# Tuning a helical minibinder against a DUF86 protein

The starting design was a 64-residue helical minibinder, aimed at a DUF86 domain-containing protein from an unclassified Nitrospinota bacterium.

Target sequence: MIQREIIENKLRLLLGYLSELKDFLEITYEDYLSSNKNKRTIERLIELIVECGSDISGDILSLLNGTAPESYYKSFSLLGEKGVFEKDFALGLAKYGGLRNRIAHEYGSYKDEIVYSQIKPLYKDFQRFYKAVTIYLKSLKDE

Starting binder: DPSLEEELLDLMLEVIDAGFSPAVEAKLRRWLEANGGDLSPDMLRAAEEFFKFVERFRARRRSQ

Modelled complex:
């Protein structure tokens, strides 16, 4: 009960981050590069979304197995193993751990190009994550 | 009904995709009037929490 309420609250936080990122989905690369404020906002939103999704995934795994993995890759990929969503989708989510690490540790135009290219697919992927996890969490209560 | 749960979640995401358009929110409310009786209590609570989320998000944007 209490652990599921924590996960549900994090799902609401995730929706909030996605709603903020929505404002930037039509941003051009030129606009992305020309505004340090927008760039930092988008990068922070991506970090928050990936971290929140990983935290939710770890909480679900802890609920099921009593322990949570320490890496973003394992958090997402193991939900695929548990059948929350298809394994290929889970592996795609796990790759966003690499994107989050690039934001935290890299600088310059190469990183900017990679981050910009991921705004739209990340938005769509984490909407799918939200839906699948919400349905999965409700199915556990039916037991 | 699992298909109704997916429809509800799709409509919630549609409200977000439409930038919280009142017309799309009204579409969700009409859907709930027609289908809410077939939803589990947990999914009805999720819908209620979603409307609270919409109000909090709109209020935050007005203050900015």
């Amino acid at each position: 009960m209490i652990q599921r309420e924590i996960i549900e609250n994090k799902l609401r936080l995730l929706l909030g981050y996605l709603s903020e990122l929505k404002d930037f989905l039509e941003i051009t690369y030129e606009d992305y590069l020309s505004s340090n404020k927008n760039k930092r906002t988008i990068e922070r939103l991506i970090e928050l979304i990936v971290e929140c999704g990983s935290d939710i995934s770890g909480d679900i795994l802890s609920l099921l197995n009593g322990t949570a993995p320490e890496s973003y890759y394992k958090s997402f990929s193991l939900l695929g193993e548990k059948g929350v969503f298809e394994k290929d989708f889970a592996l795609g989510l796990a790759k966003y751990g690499g994107l989050r690490n690039r934001i935290a540790h890299e600088y310059g135009s190469y990183k900017d190009e990679i981050v910009y290219s991921q705004i739209k697919p990340l938005y769509k992927d984490f909407q799918r994550f939200y839906k699948a996890v919400t349905i999965y969490l409700k199915s556990l209560k039916d037991e | 009904d699992p298909s109704l749960e997916e429809e509800l979640l799709d409509l919630m995401l549609e409200v977000i995709d439409a930038g919280f358009s009142p017309a799309v929110e009204a579409k969700l409310r009409r859907w709930l009037e027609a289908n809410g009786g077939d939803l589990s209590p947990d999914m009805l609570r999720a819908a209620e929490e979603f409307f609270k989320f919409v109000e909090r998000f709109r209020a935050r944007r007005r203050s900015q």

The binder lay with its first and third helices against a helical face of the target. On helix 1, L9 rested against target K131, T134 and I135, L13 against Q127, and I16 against L15 and S19. Binder D10 formed a salt bridge with target K131, while D17 hydrogen-bonded to K22, Y123 and Q127. Helix 3 laid F50, F53 and F57 along target L15, G16, S19 and E20, with charged residues at either end.

All structures and effects on binding described here were computed rather than measured. Each trial made substitutions in the parent sequence, meaning the best design up to that point.

## Trial 1: L9Q

The L9Q variant was predicted to be a far weaker binder than the parent sequence, and it could not be placed reliably on the target. The leucine on helix 1 had nestled against target K131, T134 and I135. Glutamine has a similar reach but ends in a polar amide, which probably suited this largely nonpolar patch poorly.

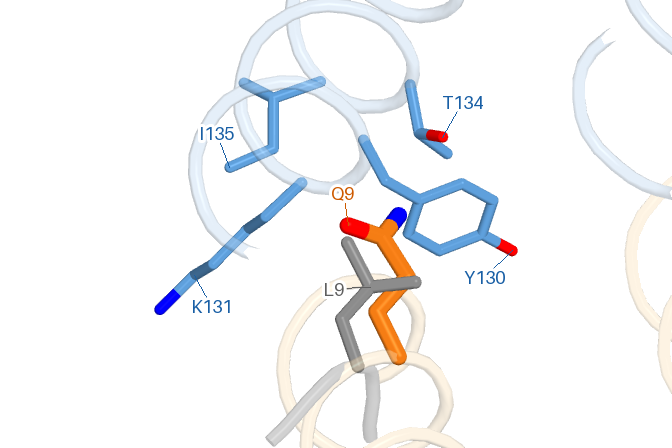
L9Q beside target Y130, K131, T134 and I135, with the old side chain in gray, the new one in orange and target residues in blue. Each close-up shows one of several predicted models, with close polar atoms joined by dashes; the text follows the consensus of the predictions, so the two can differ.

## Trial 2: R45E and E49Q

Predicted affinity following R45E and E49Q turned out essentially unchanged, and neither was kept. On helix 3, R45 had sat near the like charge of target K141, while its glutamate replacement found no lasting partner. Q49 leaned on target R12 as E49 had. Removing an apparent repulsion brought no visible benefit, perhaps because water already screened it.

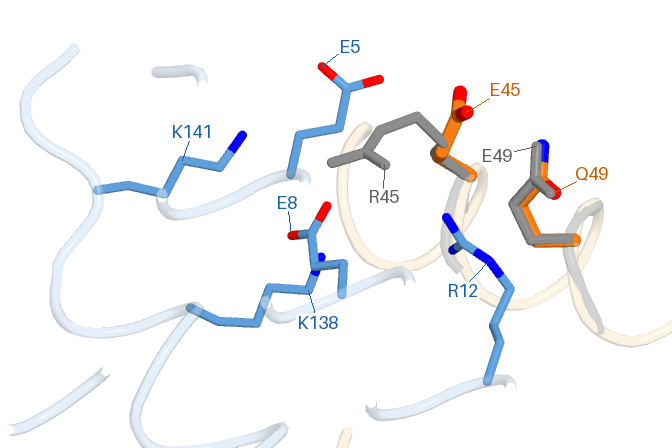
R45E and E49Q, shown with target residues including R12, K138 and K141.

## Trial 3: P2R and L13F

For P2R with L13F, the computed result was a gain in binding, and both entered the parent sequence. Position 2, in the opening loop, had no persistent target contact with either residue. On helix 1, L13 had reached only target Q127, whereas F13 also met L15, Y130 and K131. The broad ring plausibly filled space that leucine left open, although the two substitutions were not tested separately.

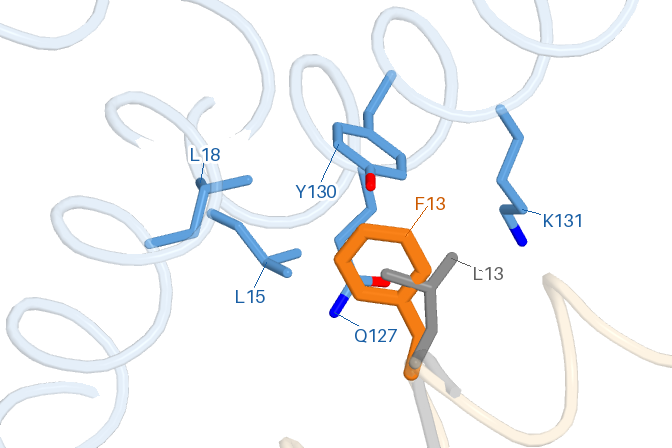
L13F among target L15, L18, Q127, Y130 and K131.

## Trial 4: L9H and I16M

With L9H and I16M, the modelled interface was much worse than that of the parent sequence, and no dependable binding arrangement emerged. Two branched hydrocarbons on helix 1 were replaced: L9, against target K131, T134 and I135, and I16, against L15 and S19. A polar histidine at position 9 may have repeated glutamine's problem, but the flexible methionine could also have contributed.

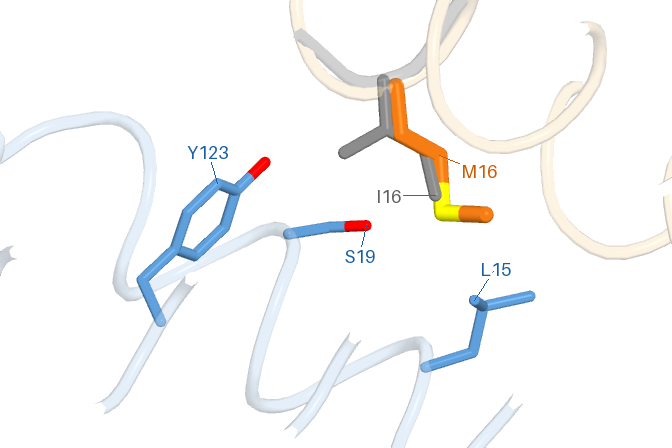
I16M laid onto the earlier design's pose, near target L15, S19 and Y123.

## Trial 5: D10E and F53K

D10E with F53K was predicted to impair binding severely. Binder E10 preserved the salt bridge to target K131. On helix 3, K53 hydrogen-bonded to the backbone of target R12 and still touched G16, but gave up the phenylalanine's contact with L15.

Binder F57 also lost target S19 and E20, while F13 picked up L18 and E49 picked up R12. Putting a charge where a ring had covered a leucine seemed the likelier source of harm.

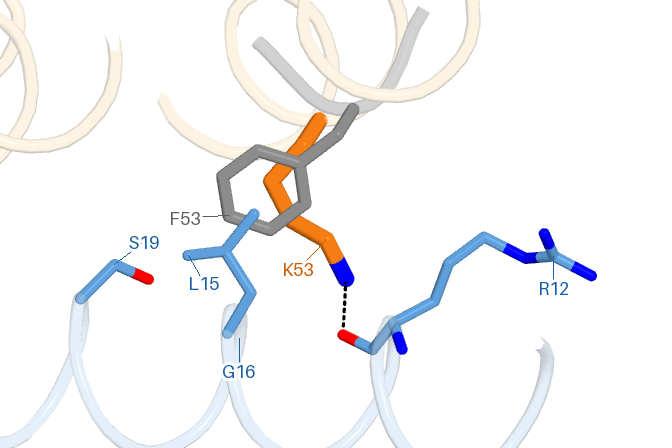
F53K opposite target R12, L15, G16 and S19.

## Trial 6: F13V and G19L

With F13V and G19L in place, the binder fell far below the parent sequence in predicted binding and had no convincing position on the target. Valine was probably too short to span target L15, Q127, Y130 and K131 as F13 had. Binder G19 had made no regular target contact, but a bulky leucine there might have strained the loop.

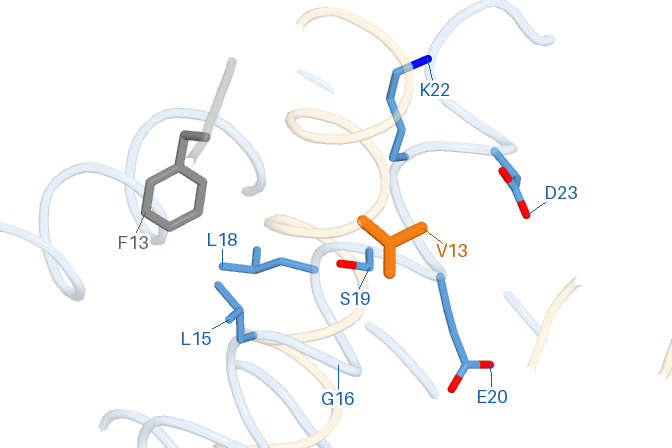
F13V laid onto the earlier design's pose, with target residues including L15, L18 and S19.

## Trial 7: I16Q and R61N

The variant carrying I16Q and R61N was expected to bind much more weakly. Binder Q16 stayed against target S19 but let go of L15. Near the end of helix 3, the short, neutral N61 lost the salt bridge to target D23, and binder F57 slipped off E20. Either the missing nonpolar contact or the missing charge pair could have been responsible.

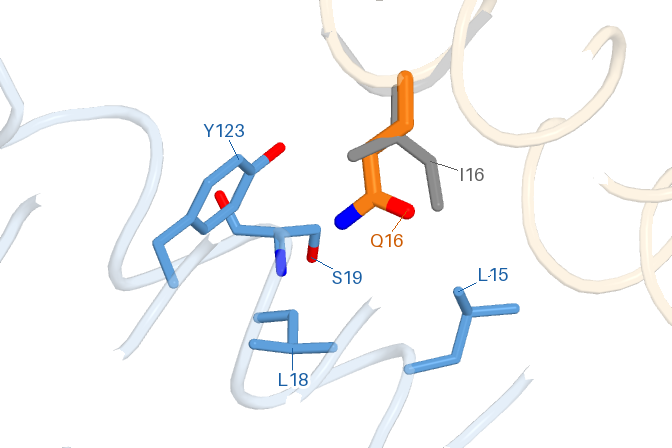
I16Q near target L15, L18, S19 and Y123.

## Trial 8: F13Y and F20Y

Computed affinity following F13Y and F20Y turned out far lower, with no trustworthy model of the complex. Each substitution added just a hydroxyl to a ring. Binder F13 had been surrounded by target L15, Q127, Y130 and K131, while F20, in the loop, lay against S19. A hydroxyl may have been harder to accommodate at the more enclosed position 13, though the pair left this unresolved.

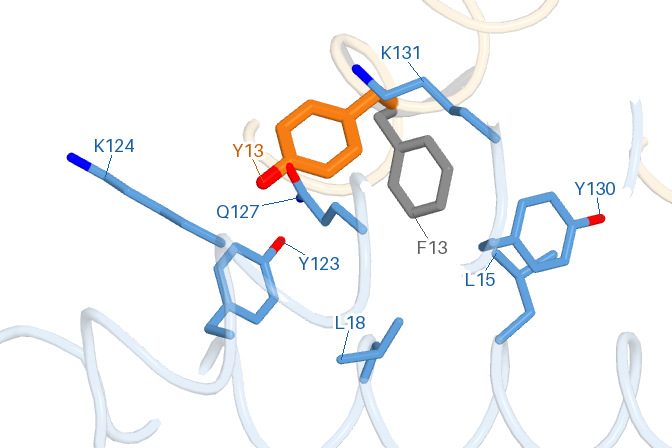
F13Y laid onto the earlier design's pose, among target residues including L15, Y123, Q127 and Y130.

## Trial 9: L9M and D42A

For L9M with D42A, the prediction was a large loss relative to the parent sequence. Binder M9 kept target K131, T134 and I135 and added Y130, and F53 gained S19. On helix 3, A42 gave up the aspartate's salt bridge to target K141. The contacts did not readily explain so large a drop, which could have reflected the lost charge or a need for leucine's particular shape.

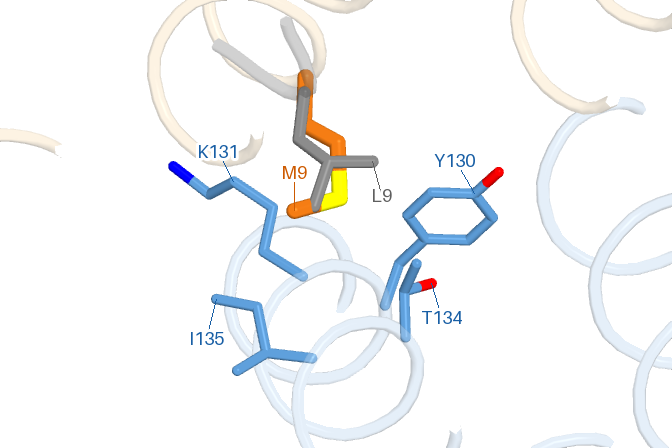
L9M against target Y130, K131, T134 and I135.

## Trial 10: F13L and R61K

The predicted interface for F13L with R61K was worse than that of the parent sequence. Binder K61 maintained the salt bridge to target D23. Restoring leucine at position 13, however, left only target Q127 in contact, surrendering L15, Y130 and K131. This mirrored trial 3 and supported the inference that the phenylalanine ring was useful.

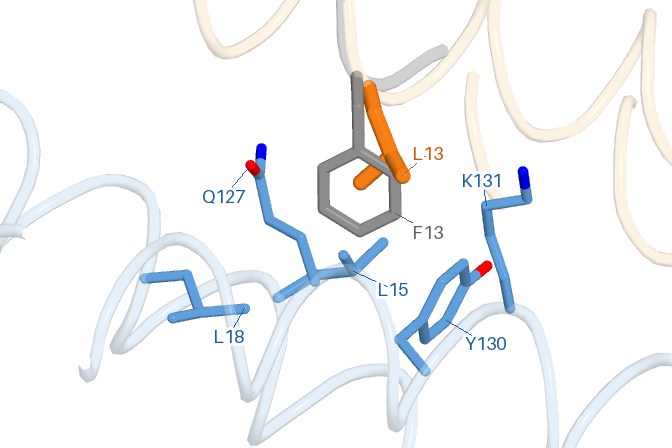
F13L with target L15, L18, Q127, Y130 and K131.

## Trial 11: A46L

A46L was a probable improvement in binding, and it joined the parent sequence. The alanine on helix 3 had made no sustained target contact. Leucine just brushed target Y130 and T134, and binder F13 gained L18. The benefit belonged to this single substitution, and with so little direct contact it may have come partly from filling a gap and settling neighboring side chains.

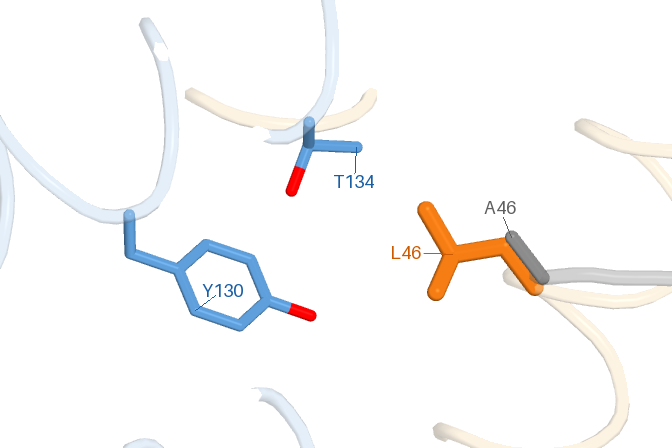
A46L facing target Y130 and T134.

## Trial 12: G19N

With G19N in place, the binder roughly matched the parent sequence in predicted binding, so glycine stayed. That loop residue had only grazed target K22. Asparagine hydrogen-bonded to it, and binder D42 gained contact with target K141. A hydrogen bond at the rim of an interface often just replaces one to water, which could explain the flat result.

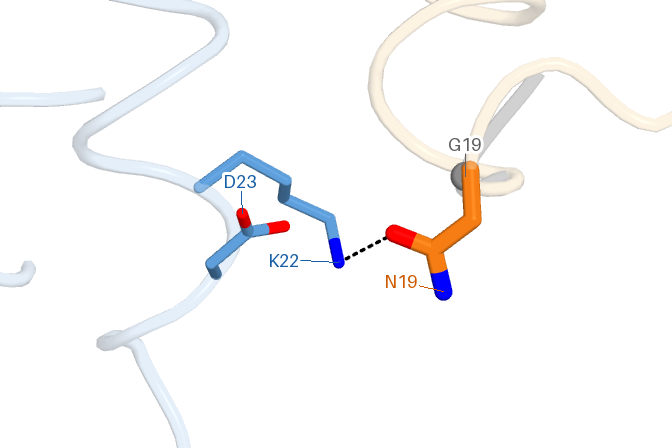
G19N next to target K22 and D23.

## Trial 13: D17L and F53V

The D17L and F53V variant was modelled as a far weaker binder, and its placement was uncertain. On helix 1, D17 had hydrogen-bonded to the side chains of target Y123 and Q127, something leucine cannot do, and had a backbone-mediated bond with K22. Valine offered much less surface than F53 had spread over target L15, G16 and S19. Either change could have undermined the interface.

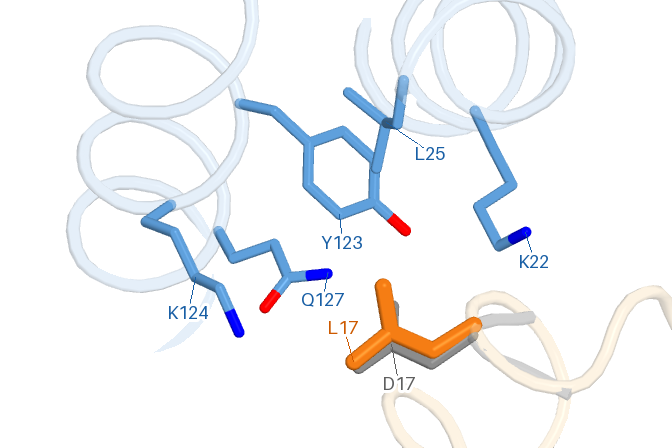
D17L laid onto the earlier design's pose, near target residues including K22, Y123 and Q127.

## Trial 14: W31F

Predicted affinity following W31F stayed about the same, and the substitution was not carried forward. Position 31 lay on helix 2, where neither ring engaged the target. The smaller aromatic presumably supported the binder's fold well enough to leave its binding face intact.

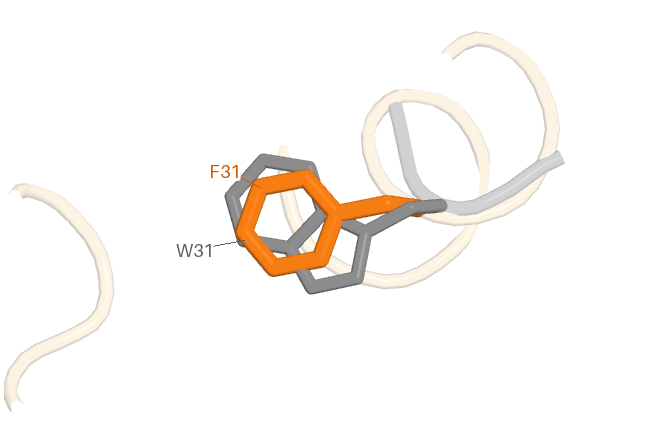
W31F, with no target residue close enough to be drawn.

## Trial 15: D38R

For D38R, the computed result was parity with the parent sequence, which kept its aspartate. This helix 2 position had no stable contact with the target before or after. Even a charge reversal apparently mattered little away from the interface.

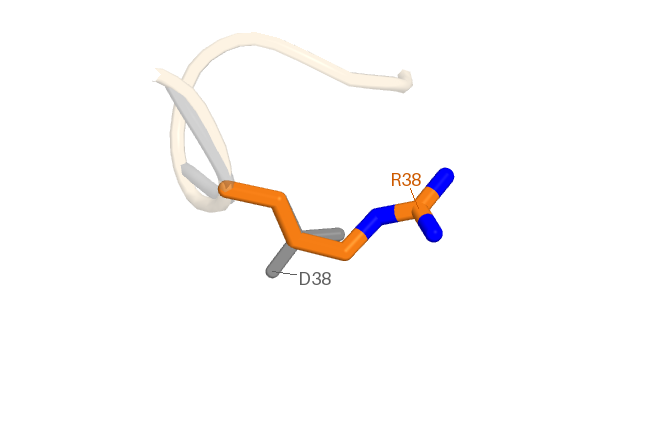
D38R, too far from the target for any of its residues to appear.

## Trial 16: L9Y and D42T

With L9Y and D42T, the predicted interface was far worse, and the binder found no reliable seat. L9 had fitted against target Y130, K131, T134 and I135, and D42 had rested on K138. Tyrosine may have been too bulky for the leucine's site. Polar, flexible and aromatic replacements at position 9 had all accompanied large losses, although only glutamine was tested alone.

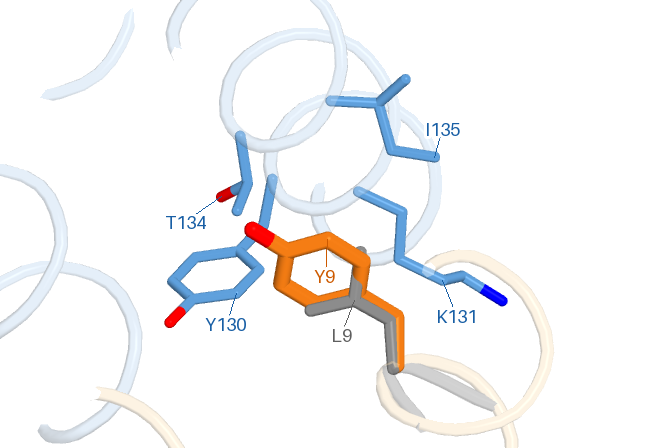
L9Y laid onto the earlier design's pose, beside target Y130, K131, T134 and I135.

## Trial 17: D10A and F20M

D10A with F20M was a probable wash for binding, and neither was retained. Binder A10 lost the salt bridge to target K131 and only skimmed that lysine, while M20 had a fainter contact with target S19 than the ring had. Binder D42 gained target K141. Barring compensation, neither the salt bridge nor the loop's phenylalanine seemed essential.

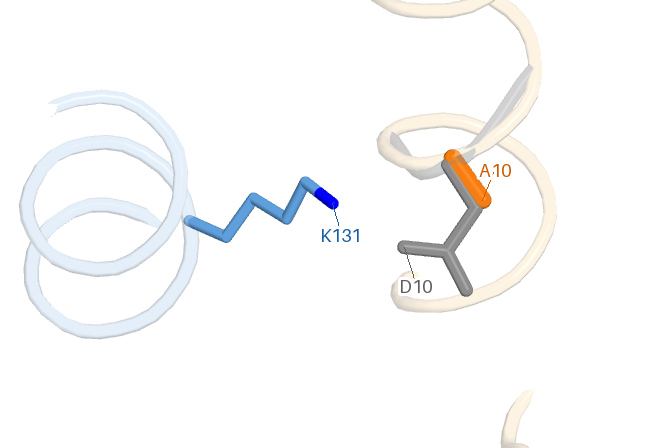
D10A beside target K131.

## Trial 18: D17K and F50L

With D17K and F50L in place, the binder was predicted to underperform the parent sequence by a wide margin, with no credible docking arrangement. Lysine could not accept hydrogen bonds from target Y123 and Q127 as aspartate could, and it brought positive charge toward K22. L50 also reduced the side chain that had covered target L15. As in trial 13, the aspartate and a phenylalanine went together, so the blame could not be divided.

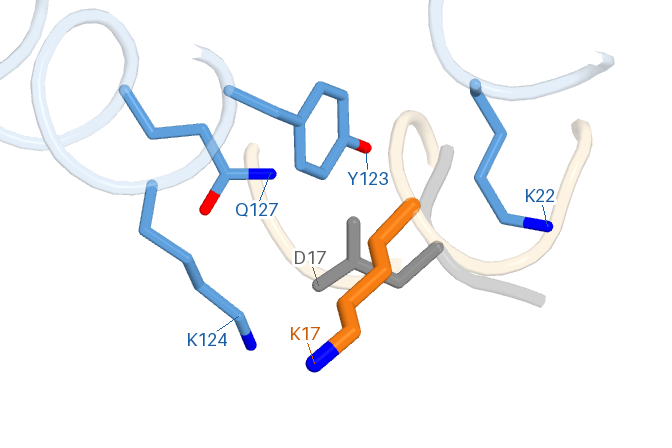
D17K laid onto the earlier design's pose, with target K22, Y123, K124 and Q127.

## Trial 19: M43Y and F57E

The M43Y and F57E variant was predicted to be the stronger binder, and both helix 3 substitutions were kept. Y43 lay against target K138, as methionine had. Binder F57 had covered target S19 and E20, whereas E57 left E20 and hydrogen-bonded to S19 while still touching it.

Elsewhere, binder D42 formed a salt bridge with target R4, L46 reached K138, and R61 hydrogen-bonded to the backbone of S19. Binder E6 lost target I135, and both I16 and F20 lost S19. A polar partner may have suited that serine better than a ring, but the tyrosine or the wider rearrangement could also have supplied the gain.

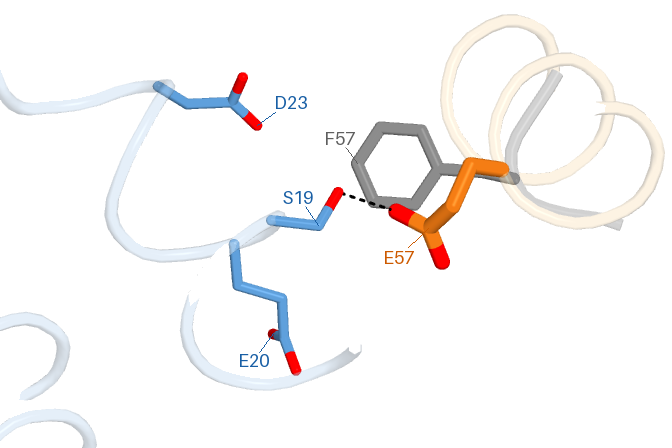
F57E near target S19, E20 and D23.

## What this target wants from a binder

The best design came from trial 19 and carried P2R, L13F, M43Y, A46L and F57E. Its interface was modelled with confidence, and its predicted binding was far better than the starting design's.

Final binder: DRSLEEELLDLMFEVIDAGFSPAVEAKLRRWLEANGGDLSPDYLRLAEEFFKFVERERARRRSQ

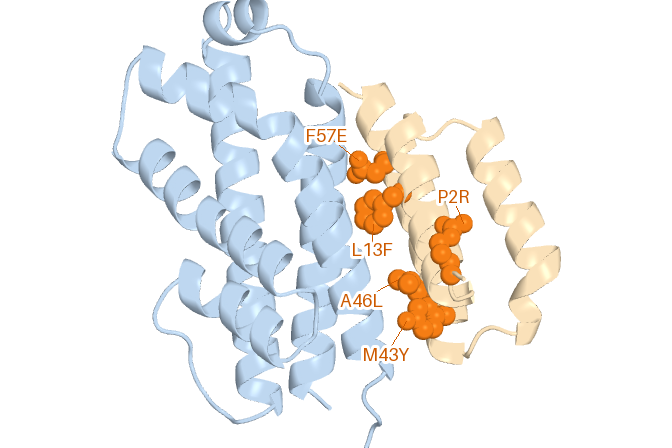
The final complex, with the target in pale blue, the binder in pale orange and side chains that differ from the start as orange spheres.

The predictions favored a nonpolar center with closely fitted side chains. On binder helix 1, that meant leucine at 9 against target K131, T134 and I135, and phenylalanine at 13 among L15, L18, Q127, Y130 and K131. Binder I16, F50 and F53 together covered target L15, while leucine in place of alanine at 46 gave the one gain traced to a single substitution.

Around that center, the favored design used polar partners: binder D17 for target Y123 and Q127, E57 for S19, and R61 for S19 and D23. At the other end of helix 3, binder Y43 lay along target K138 and D42 paired with R4. Evidence for these positions came from paired substitutions, so their individual worth remained uncertain.

The predictions argued against replacing binder L9 or D17, shrinking the rings at 13, 50 and 53, or adding polar groups at 13, 16 and 53. The tested changes on helix 2, the extra hydrogen bond to target K22 and the loss of the salt bridge to K131 all came with little difference in computed binding.